The target is a peptidylprolyl isomerase from Theileria, and the binder is an 80-residue minibinder.

Target sequence: MIQLDYAFPEDEEFLKKFEDVKLSTNLNMAIVNYKLNNFNDSIKHCNEVLSDYPDNLKALTRKAMSFMALCKLNEARSILMKILQLDENSEYAKKELERIKQIVTNK
Starting binder: MEEEEFDIEEFKEFGNDKGVKKLASALKSLDSDIKELKRVLKFLPDEELKEFKNALKELEEFRKLIVKRLKRIKKERKKQ

A model of the two together, with the target as the first chain:
Amino acid sequence: MIQLDYAFPEDEEFLKKFEDVKLSTNLNMAIVNYKLNNFNDSIKHCNEVLSDYPDNLKALTRKAMSFMALCKLNEARSILMKILQLDENSEYAKKELERIKQIVTNK
Amino acid sequence: MEEEEFDIEEFKEFGNDKGVKKLASALKSLDSDIKELKRVLKFLPDEELKEFKNALKELEEFRKLIVKRLKRIKKERKKQ
């Protein structure tokens, strides 16, 4: 009888590598779908990243960009506020929050 | 046809093995990502393709490693 835990120490290394590849792939897919105006698919891939890495700024930023493009301002505001909590100097988040404020209050 | 004909269904008989389950799940997830990336890359301008084609190539190479690992596990168990 072969004990897989003893015979294959590389399994953890393969799975760690897979996690890194999956992260990079979802970030790339979010970017590509955004460039193609597939904003819901871009958000889907951002959510794949955020499920394991809830503070990933690249995924949060692309998700906010996608919500802005869909004119889903409440959802975008929520993400932009979280970006500022993680990076208080984010010029992107500050600019987009001000833009949302202008849209909502400008009649 | 070892890699092209590697059928994920061959791993159903090892369903109680957590290591095989994880590798099979990773393979399914990876195949889905490869298929989607290939589809969306058709619509990008050539000037943007290089970076993402390299990412696709890395996915495909990693897929080969997972398949090789699963085949090795299957072979080791047949010796038992």

Every structure and binding effect described here is a computed prediction; none has been measured.

Mutant 1: Leu44Val + Phe52Tyr

The starting design is the first current lead. Its Leu44, in the loop between helices 2 and 3, touches target Val32, Lys35 and Leu36. Phe52, on helix 3, covers target Asn28, Ile31 and Val32. The mutant shortens the first side chain and adds a hydroxyl to the second. It is expected to be a weaker binder, so the lead stays. Val44 only grazes Val32, and Tyr52 loses Ile31. A likely reason is reduced greasy contact, though the two substitutions cannot be separated.

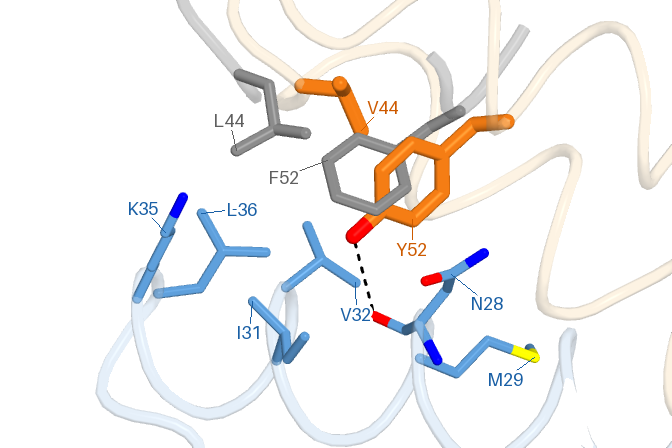
Leu44Val and Phe52Tyr near target Asn28, Met29, Ile31, Val32, Lys35 and Leu36, with the old side chains gray, the new ones orange and the target's residues blue. Only one of the repeated predictions is pictured each time, with dashes for its possible hydrogen bonds; the description keeps to bonds found in a majority of the models.

Mutant 2: Leu44Val + Glu48Lys

Leu44Val returns, now with a charge reversal on helix 3, where binder Glu48 forms a salt bridge with target Lys35. By the model, this mutant is less likely to bind than the current lead, which is kept. Val44 again just brushes Val32, Lys48 finds no lasting partner, and the binder shifts on the target. Placing Lys48 near Lys35 probably swaps attraction for repulsion, but Leu44Val may share the blame.

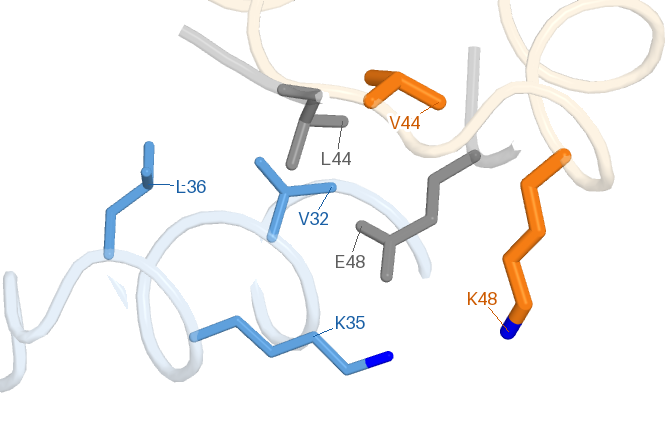
Leu44Val and Glu48Lys near target Val32, Lys35 and Leu36.

Mutant 3: Lys22Arg + Ala55Asn

Lys22, on helix 2, lies against target Leu15. Ala55, on helix 3, makes only slight contact with target Asn28. The substitutions keep the positive charge at 22 and put a polar amide at 55. The modelled interface improves, and this mutant becomes the current lead. Asn55 now hydrogen-bonds to target Thr25 and Asn28, while Arg22 has no steady contact and the pose moves somewhat. The new hydrogen bonds may explain the gain, although the pair was not tested apart.

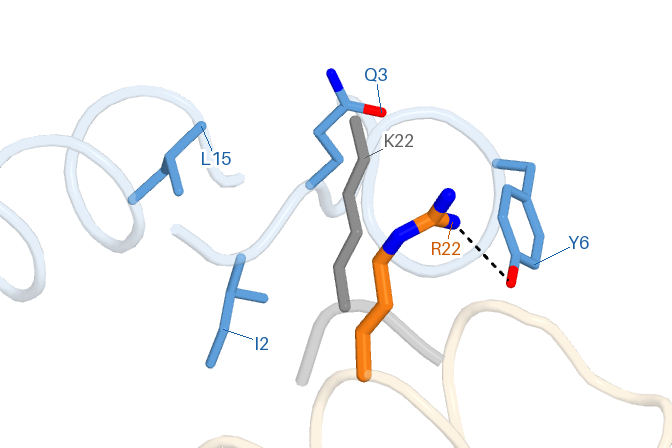
Lys22Arg near target Ile2, Gln3, Tyr6 and Leu15.

Mutant 4: Phe52Leu + Phe62Ile

Both substitutions replace an aromatic ring on helix 3 with a smaller greasy chain. In the current lead, Phe52 rests on target Asn28 and Val32, and Phe62 on target Phe14, Lys17 and Phe18. The mutant is expected to be a much weaker binder and is dropped. Leu52 keeps its neighbors, and Ile62 trades Lys17 for Val21. Elsewhere the pose shifts: binder Val40 loses Val32 and Leu36, while binder Arg72 gains a salt bridge with target Glu10. Lost aromatic surface may contribute, but which ring matters more is unresolved.

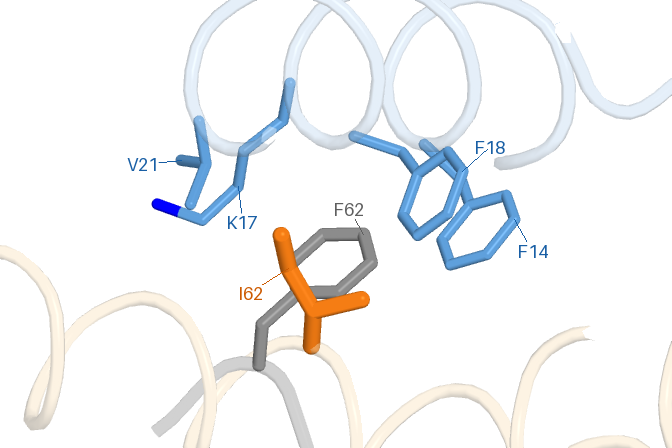
Phe62Ile near target Phe14, Lys17, Phe18 and Val21.

Mutant 5: Lys18Leu + Glu36Met

Lys18, near the start of helix 2, has no steady target contact. Farther along, Glu36 touches target Met29 and His45 and hydrogen-bonds to target Asn33 and His45. Both substitutions exchange charge for a greasy chain. The modelled interface deteriorates badly, and the current lead is unchanged. Leu18 still touches nothing lasting, and Met36 retains only Met29. The pose also shifts, costing binder Asp33 its salt bridge with target Lys22. Methionine cannot replace the hydrogen bonds of Glu36, a plausible part of the loss.

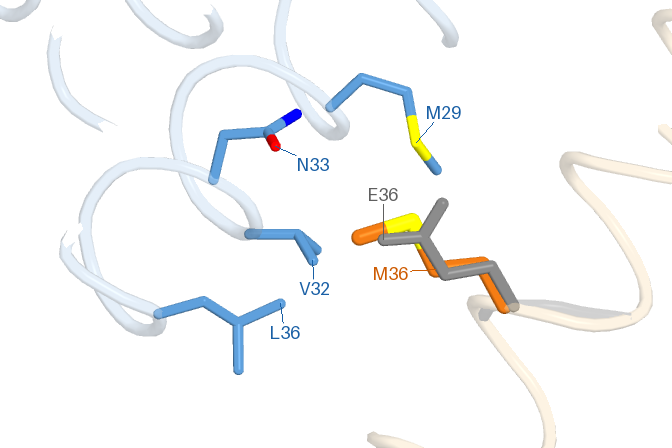
Glu36Met near target Met29, Val32, Asn33 and Leu36, with the old binder laid onto the new pose.

Mutant 6: Glu51Val + Phe52Asp

These neighbors on helix 3 differ in reach: Glu51 skims target Asn28, whereas Phe52 covers Asn28 and Val32. The mutant makes the first greasy and the second acidic. It is less likely to bind, by the model, and is not carried forward. Val51 still skims Asn28. Asp52 hydrogen-bonds to Asn28 but gives up Val32, probably because a small charged group is a poor match for a greasy residue. The effect of Glu51Val is not isolated.

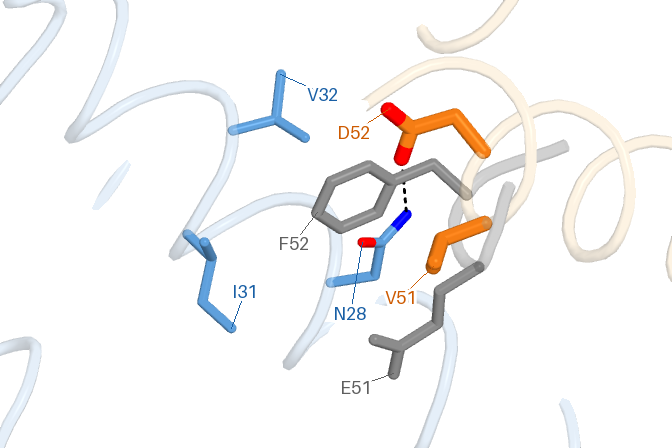
Glu51Val and Phe52Asp near target Asn28, Ile31 and Val32.

Mutant 7: Lys18Met + Asn55Arg

Lys18 remains without a steady target contact, while Asn55 touches target Thr25 and hydrogen-bonds to it and to Asn28. Here 18 becomes greasy and 55 gains a long, positively charged chain. This is expected to be a much weaker binder than the current lead, which stands. Met18 gains no contact. Arg55 still lies on Thr25 but loses both hydrogen bonds. The new charge has only uncharged neighbors there, which may be costly.

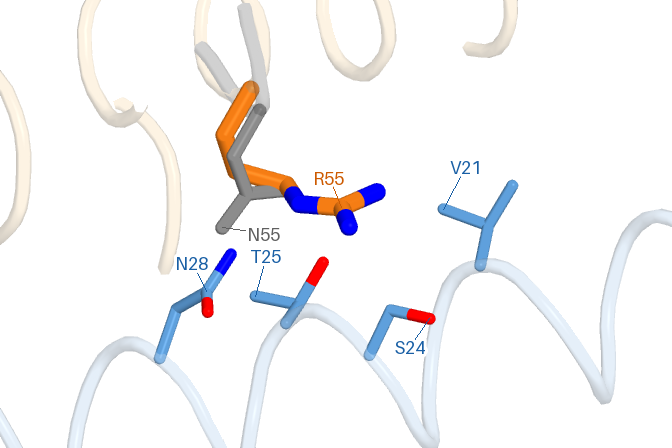
Asn55Arg near target Val21, Ser24, Thr25 and Asn28.

Mutant 8: Phe62Glu + Leu65Phe

One aromatic ring leaves helix 3 and another arrives a turn later. Phe62 touches target Phe14, Lys17 and Phe18; Leu65 touches Phe14. The predicted binding is about the same, so the current lead remains. Glu62 sits against Lys17 and Val21, and Phe65 still meets Phe14. Attraction between Glu62 and the positive Lys17 may offset some of the lost greasy contact, but Leu65Phe could also be compensating.

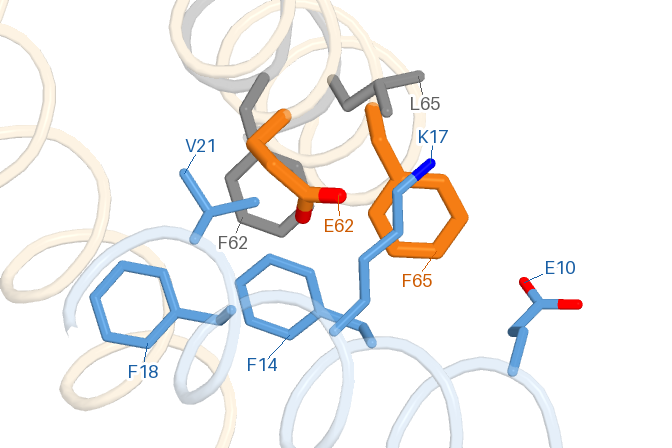
Phe62Glu and Leu65Phe near target Glu10, Phe14, Lys17, Phe18 and Val21.

Mutant 9: Leu44Ile + Leu59His

In the loop, Leu44 touches target Val32 and Lys35. On helix 3, Leu59 lies on target Val21 and Thr25. The substitutions change the shape of one greasy chain and make the other polar. The modelled interface becomes far worse, and the mutant is set aside. Ile44 keeps only Val32. His59 keeps both neighbors and even adds a hydrogen bond to Thr25, so a contact count alone would mislead. Polarity at a greasy site is one possible cause.

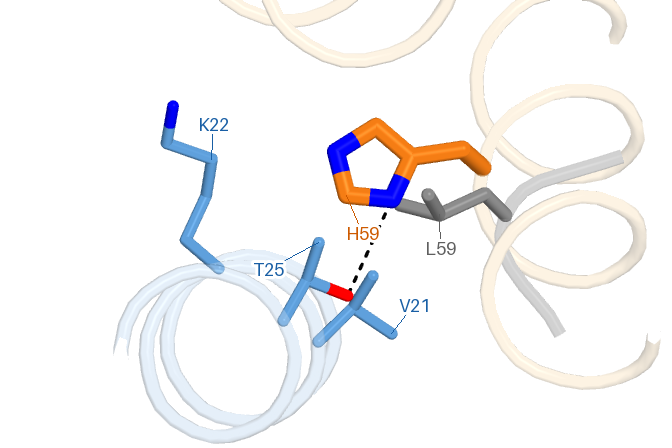
Leu59His near target Val21, Lys22 and Thr25.

Mutant 10: Lys18Glu + Gly19Leu

These substitutions fall near the start of helix 2, where Lys18 has no steady contact and Gly19 just meets target Ala7. One reverses a charge; the other adds a greasy chain. Predicted binding barely moves, and the current lead is retained. Glu18 remains without a partner, and Leu19 reaches target Asp11. A greasy chain against a charged residue probably earns little.

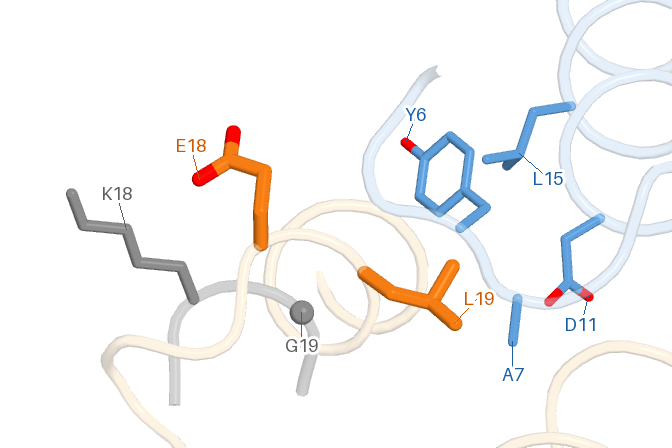
Lys18Glu and Gly19Leu near target Tyr6, Ala7, Asp11 and Leu15.

Mutant 11: Gly19Met + Arg22Gln

Gly19 again starts with its faint touch on target Ala7, and Arg22 has no lasting contact. The mutant gives 19 a long greasy chain and removes the charge at 22. The model sees no clear difference in binding, so nothing is carried forward. Met19 lightly touches target Phe8, and Gln22 stays unpartnered. With so little contact before or after, a small effect is unsurprising.

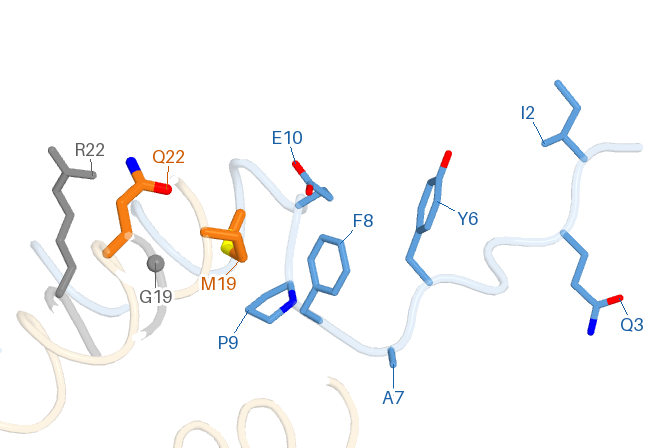
Gly19Met and Arg22Gln near target Ile2, Gln3, Tyr6, Ala7, Phe8, Pro9 and Glu10.

Mutant 12: Asp33Val + Arg69Ile

Asp33, on helix 2, touches target Thr25 and forms a salt bridge with target Lys22. Arg69, late in helix 3, lightly touches target Phe8, Asp11 and Phe14. Both charges give way to greasy chains. The mutant is much less likely to bind, by the model, and the current lead holds. Val33 keeps Thr25 but not the salt bridge; Ile69 makes no steady contact. Removing charges that face opposite charges likely hurts, in unknown shares.

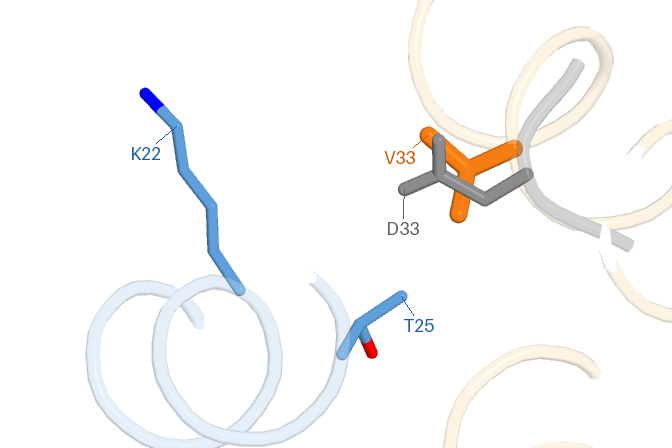
Asp33Val near target Lys22 and Thr25.

Mutant 13: Lys18Tyr + Arg22Leu

Neither Lys18 nor Arg22 has a steady target contact in the current lead. The substitutions put an aromatic ring at 18 and a greasy chain at 22. The expected binding strength is essentially unchanged, and the lead stays. Tyr18 now rests on target Tyr6 and Ala7, and Leu22 slightly touches Ala7. The contacts do not explain why this added surface brings no predicted benefit.

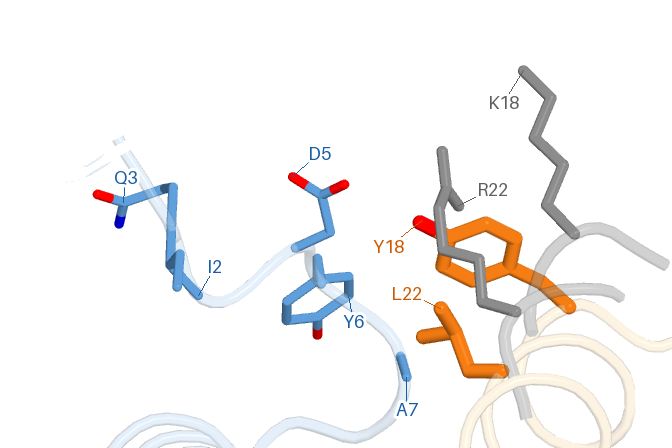
Lys18Tyr and Arg22Leu near target Ile2, Gln3, Asp5, Tyr6 and Ala7.

Mutant 14: Leu41Met + Leu59Lys

Leu41, near the end of helix 2, lacks a steady target contact, while Leu59 lies on target Val21 and Thr25. The mutant swaps one greasy chain for another at 41 and introduces a positive charge at 59. It is expected to be a far weaker binder and is rejected. Met41 contacts nothing lasting. Lys59 keeps both neighbors, but binder Asn55 loses its hold on Thr25 and its hydrogen bond to Asn28. A charge at this greasy site is a likely contributor.

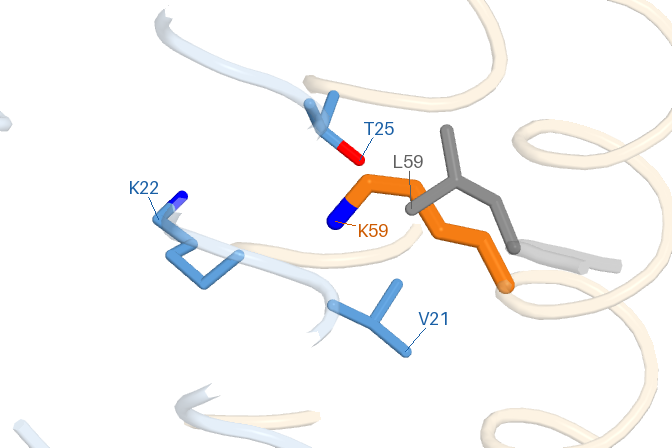
Leu59Lys near target Val21, Lys22 and Thr25.

Mutant 15: Ala26Leu + Ser29Gln

On helix 2, Ala26 sits against target Phe18, and Ser29 hydrogen-bonds to target Lys22. Both substitutions lengthen the side chain. The modelled interface deteriorates, leaving the current lead in place. Leu26 still meets Phe18, but Gln29 only skims Lys22. The lost hydrogen bond may matter; extra bulk at 26 cannot be ruled out.

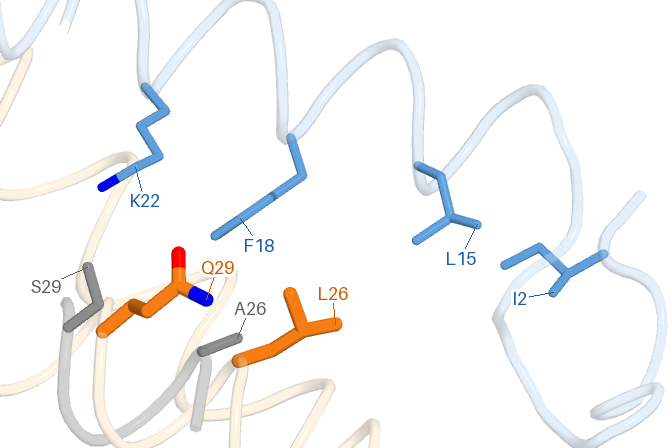
Ala26Leu and Ser29Gln near target Ile2, Leu15, Phe18 and Lys22.

Mutant 16: Val40Leu + Asn55Phe

Val40, on helix 2, touches target Val32 and Leu36. Asn55 touches Thr25 and hydrogen-bonds to Thr25 and Asn28. The mutant extends a greasy chain at 40 and trades the amide at 55 for an aromatic ring. It is expected to be a stronger binder and becomes the current lead. Leu40 keeps both neighbors; Phe55 spreads over Ser24, Thr25 and Asn28. Binder Arg22 also gains a salt bridge with target Glu12, while Glu36 loses its hydrogen bonds. The broader surface of Phe55 may outweigh the lost polar contacts, but Val40Leu could share the credit.

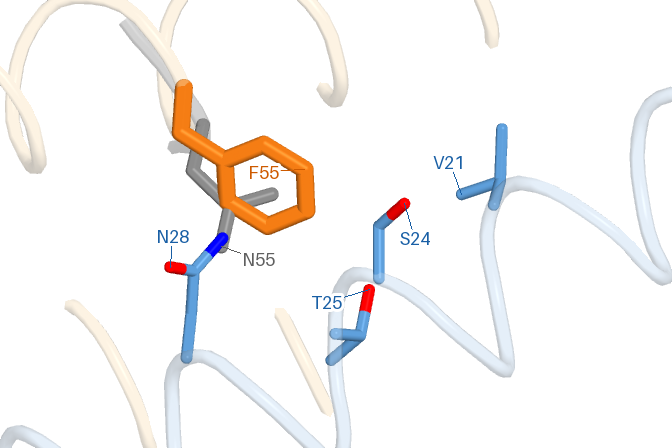
Asn55Phe near target Val21, Ser24, Thr25 and Asn28.

Mutant 17: Gly19Ser + Glu58Gln

Gly19, on helix 2, and Glu58, on helix 3, have no steady contact in the new lead. The substitutions add a hydroxyl at 19 and remove a charge at 58. Predicted binding is nearly level, so the lead is kept. Ser19 touches and hydrogen-bonds to target Asp11, while Gln58 remains free. Why the new hydrogen bond brings no gain is not evident from the contacts.

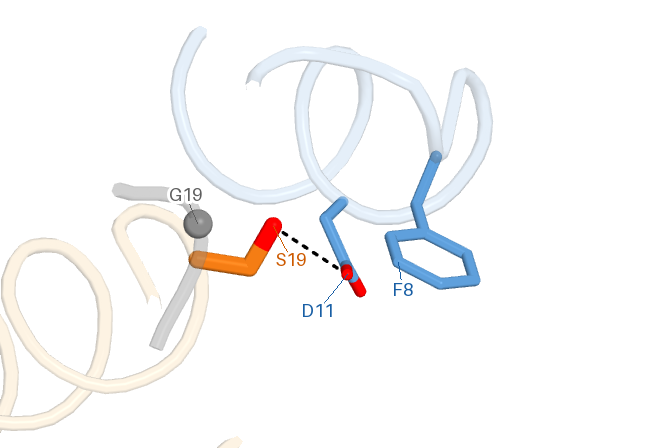
Gly19Ser near target Phe8 and Asp11.

Mutant 18: Asp33His + Glu36Met

Asp33 holds its salt bridge with target Lys22 and touches Thr25; Glu36 now touches only target Met29. Both substitutions remove a negative charge from helix 2. This mutant is a weaker binder by prediction and goes no further. His33 keeps Thr25 and Met36 keeps Met29, but the salt bridge disappears, as does binder Ser29's hydrogen bond to Lys22. Losing the negative charge opposite Lys22 is a reasonable explanation, with Glu36Met a possible contributor.

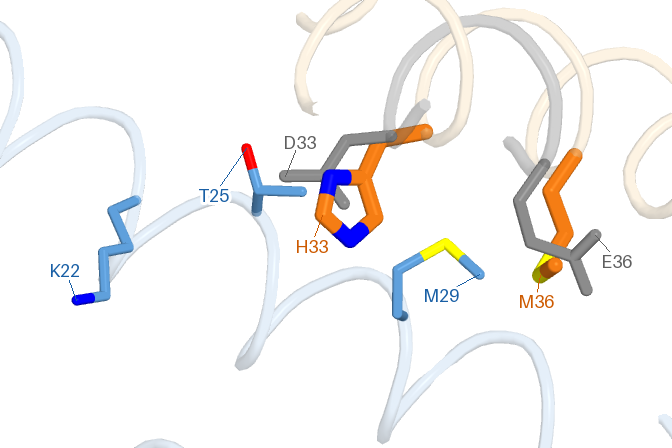
Asp33His and Glu36Met near target Lys22, Thr25 and Met29.

Mutant 19: Gly15Met + Phe62Leu

Gly15, in the loop before helix 2, has no steady contact. Phe62 covers target Phe14, Lys17, Phe18 and Val21. The mutant adds a greasy chain at 15 and removes the ring at 62. The model finds no meaningful change, and the current lead stays. Met15 touches nothing lasting; Leu62 loses only Phe14. Its remaining greasy contact probably preserves much of the interaction.

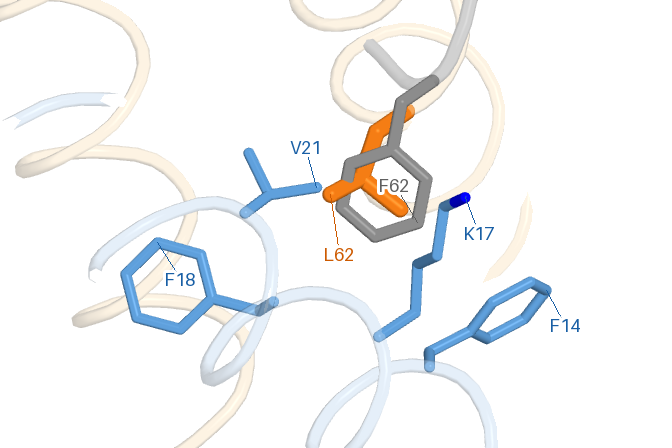
Phe62Leu near target Phe14, Lys17, Phe18 and Val21.

The overall best

The best design is mutant 16, which carries Lys22Arg + Val40Leu + Ala55Phe relative to the start. It is expected to be a far stronger binder than the starting design.

Final binder: MEEEEFDIEEFKEFGNDKGVKRLASALKSLDSDIKELKRLLKFLPDEELKEFKNFLKELEEFRKLIVKRLKRIKKERKKQ

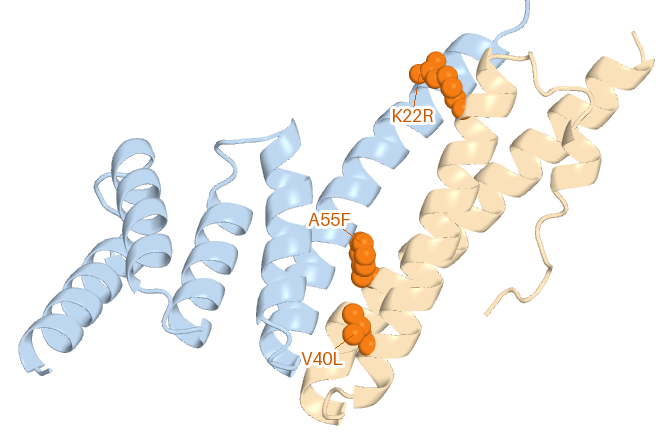
The whole final complex, with the target pale blue, the binder pale orange and the side chains that differ from the start shown as orange spheres.

What this target wants from a binder

The predictions favor a greasy center with charges matched around it. On helix 3, Phe52 faces target Asn28, Ile31 and Val32; Tyr, Leu and Asp there all belonged to weaker mutants. Leu59 suits Val21 and Thr25, and both polar replacements accompanied large losses. Position 55 favors Phe, with Asn an apparent improvement on Ala and Arg a poor prospect. Position 62 is more forgiving: Leu and Glu each appeared in mutants that held level. In the loop, Leu44 looks preferable to Val or Ile, and Leu40 on helix 2 fits beside Val32 and Leu36.

Around this center, the predictions favor acidic residues at 33 and 48, facing target Lys22 and Lys35, and a basic residue at 69, near target Glu10 and Asp11. Keeping Glu36, Ala26 and Ser29 also appears prudent. Positions 19 and 22 tolerate varied side chains, so new contacts there promise little.

What to avoid is polarity at 59, a positive charge at 55 and the loss of charges that face opposite ones. Since every mutant combined two substitutions, these are leanings for each position, not isolated effects.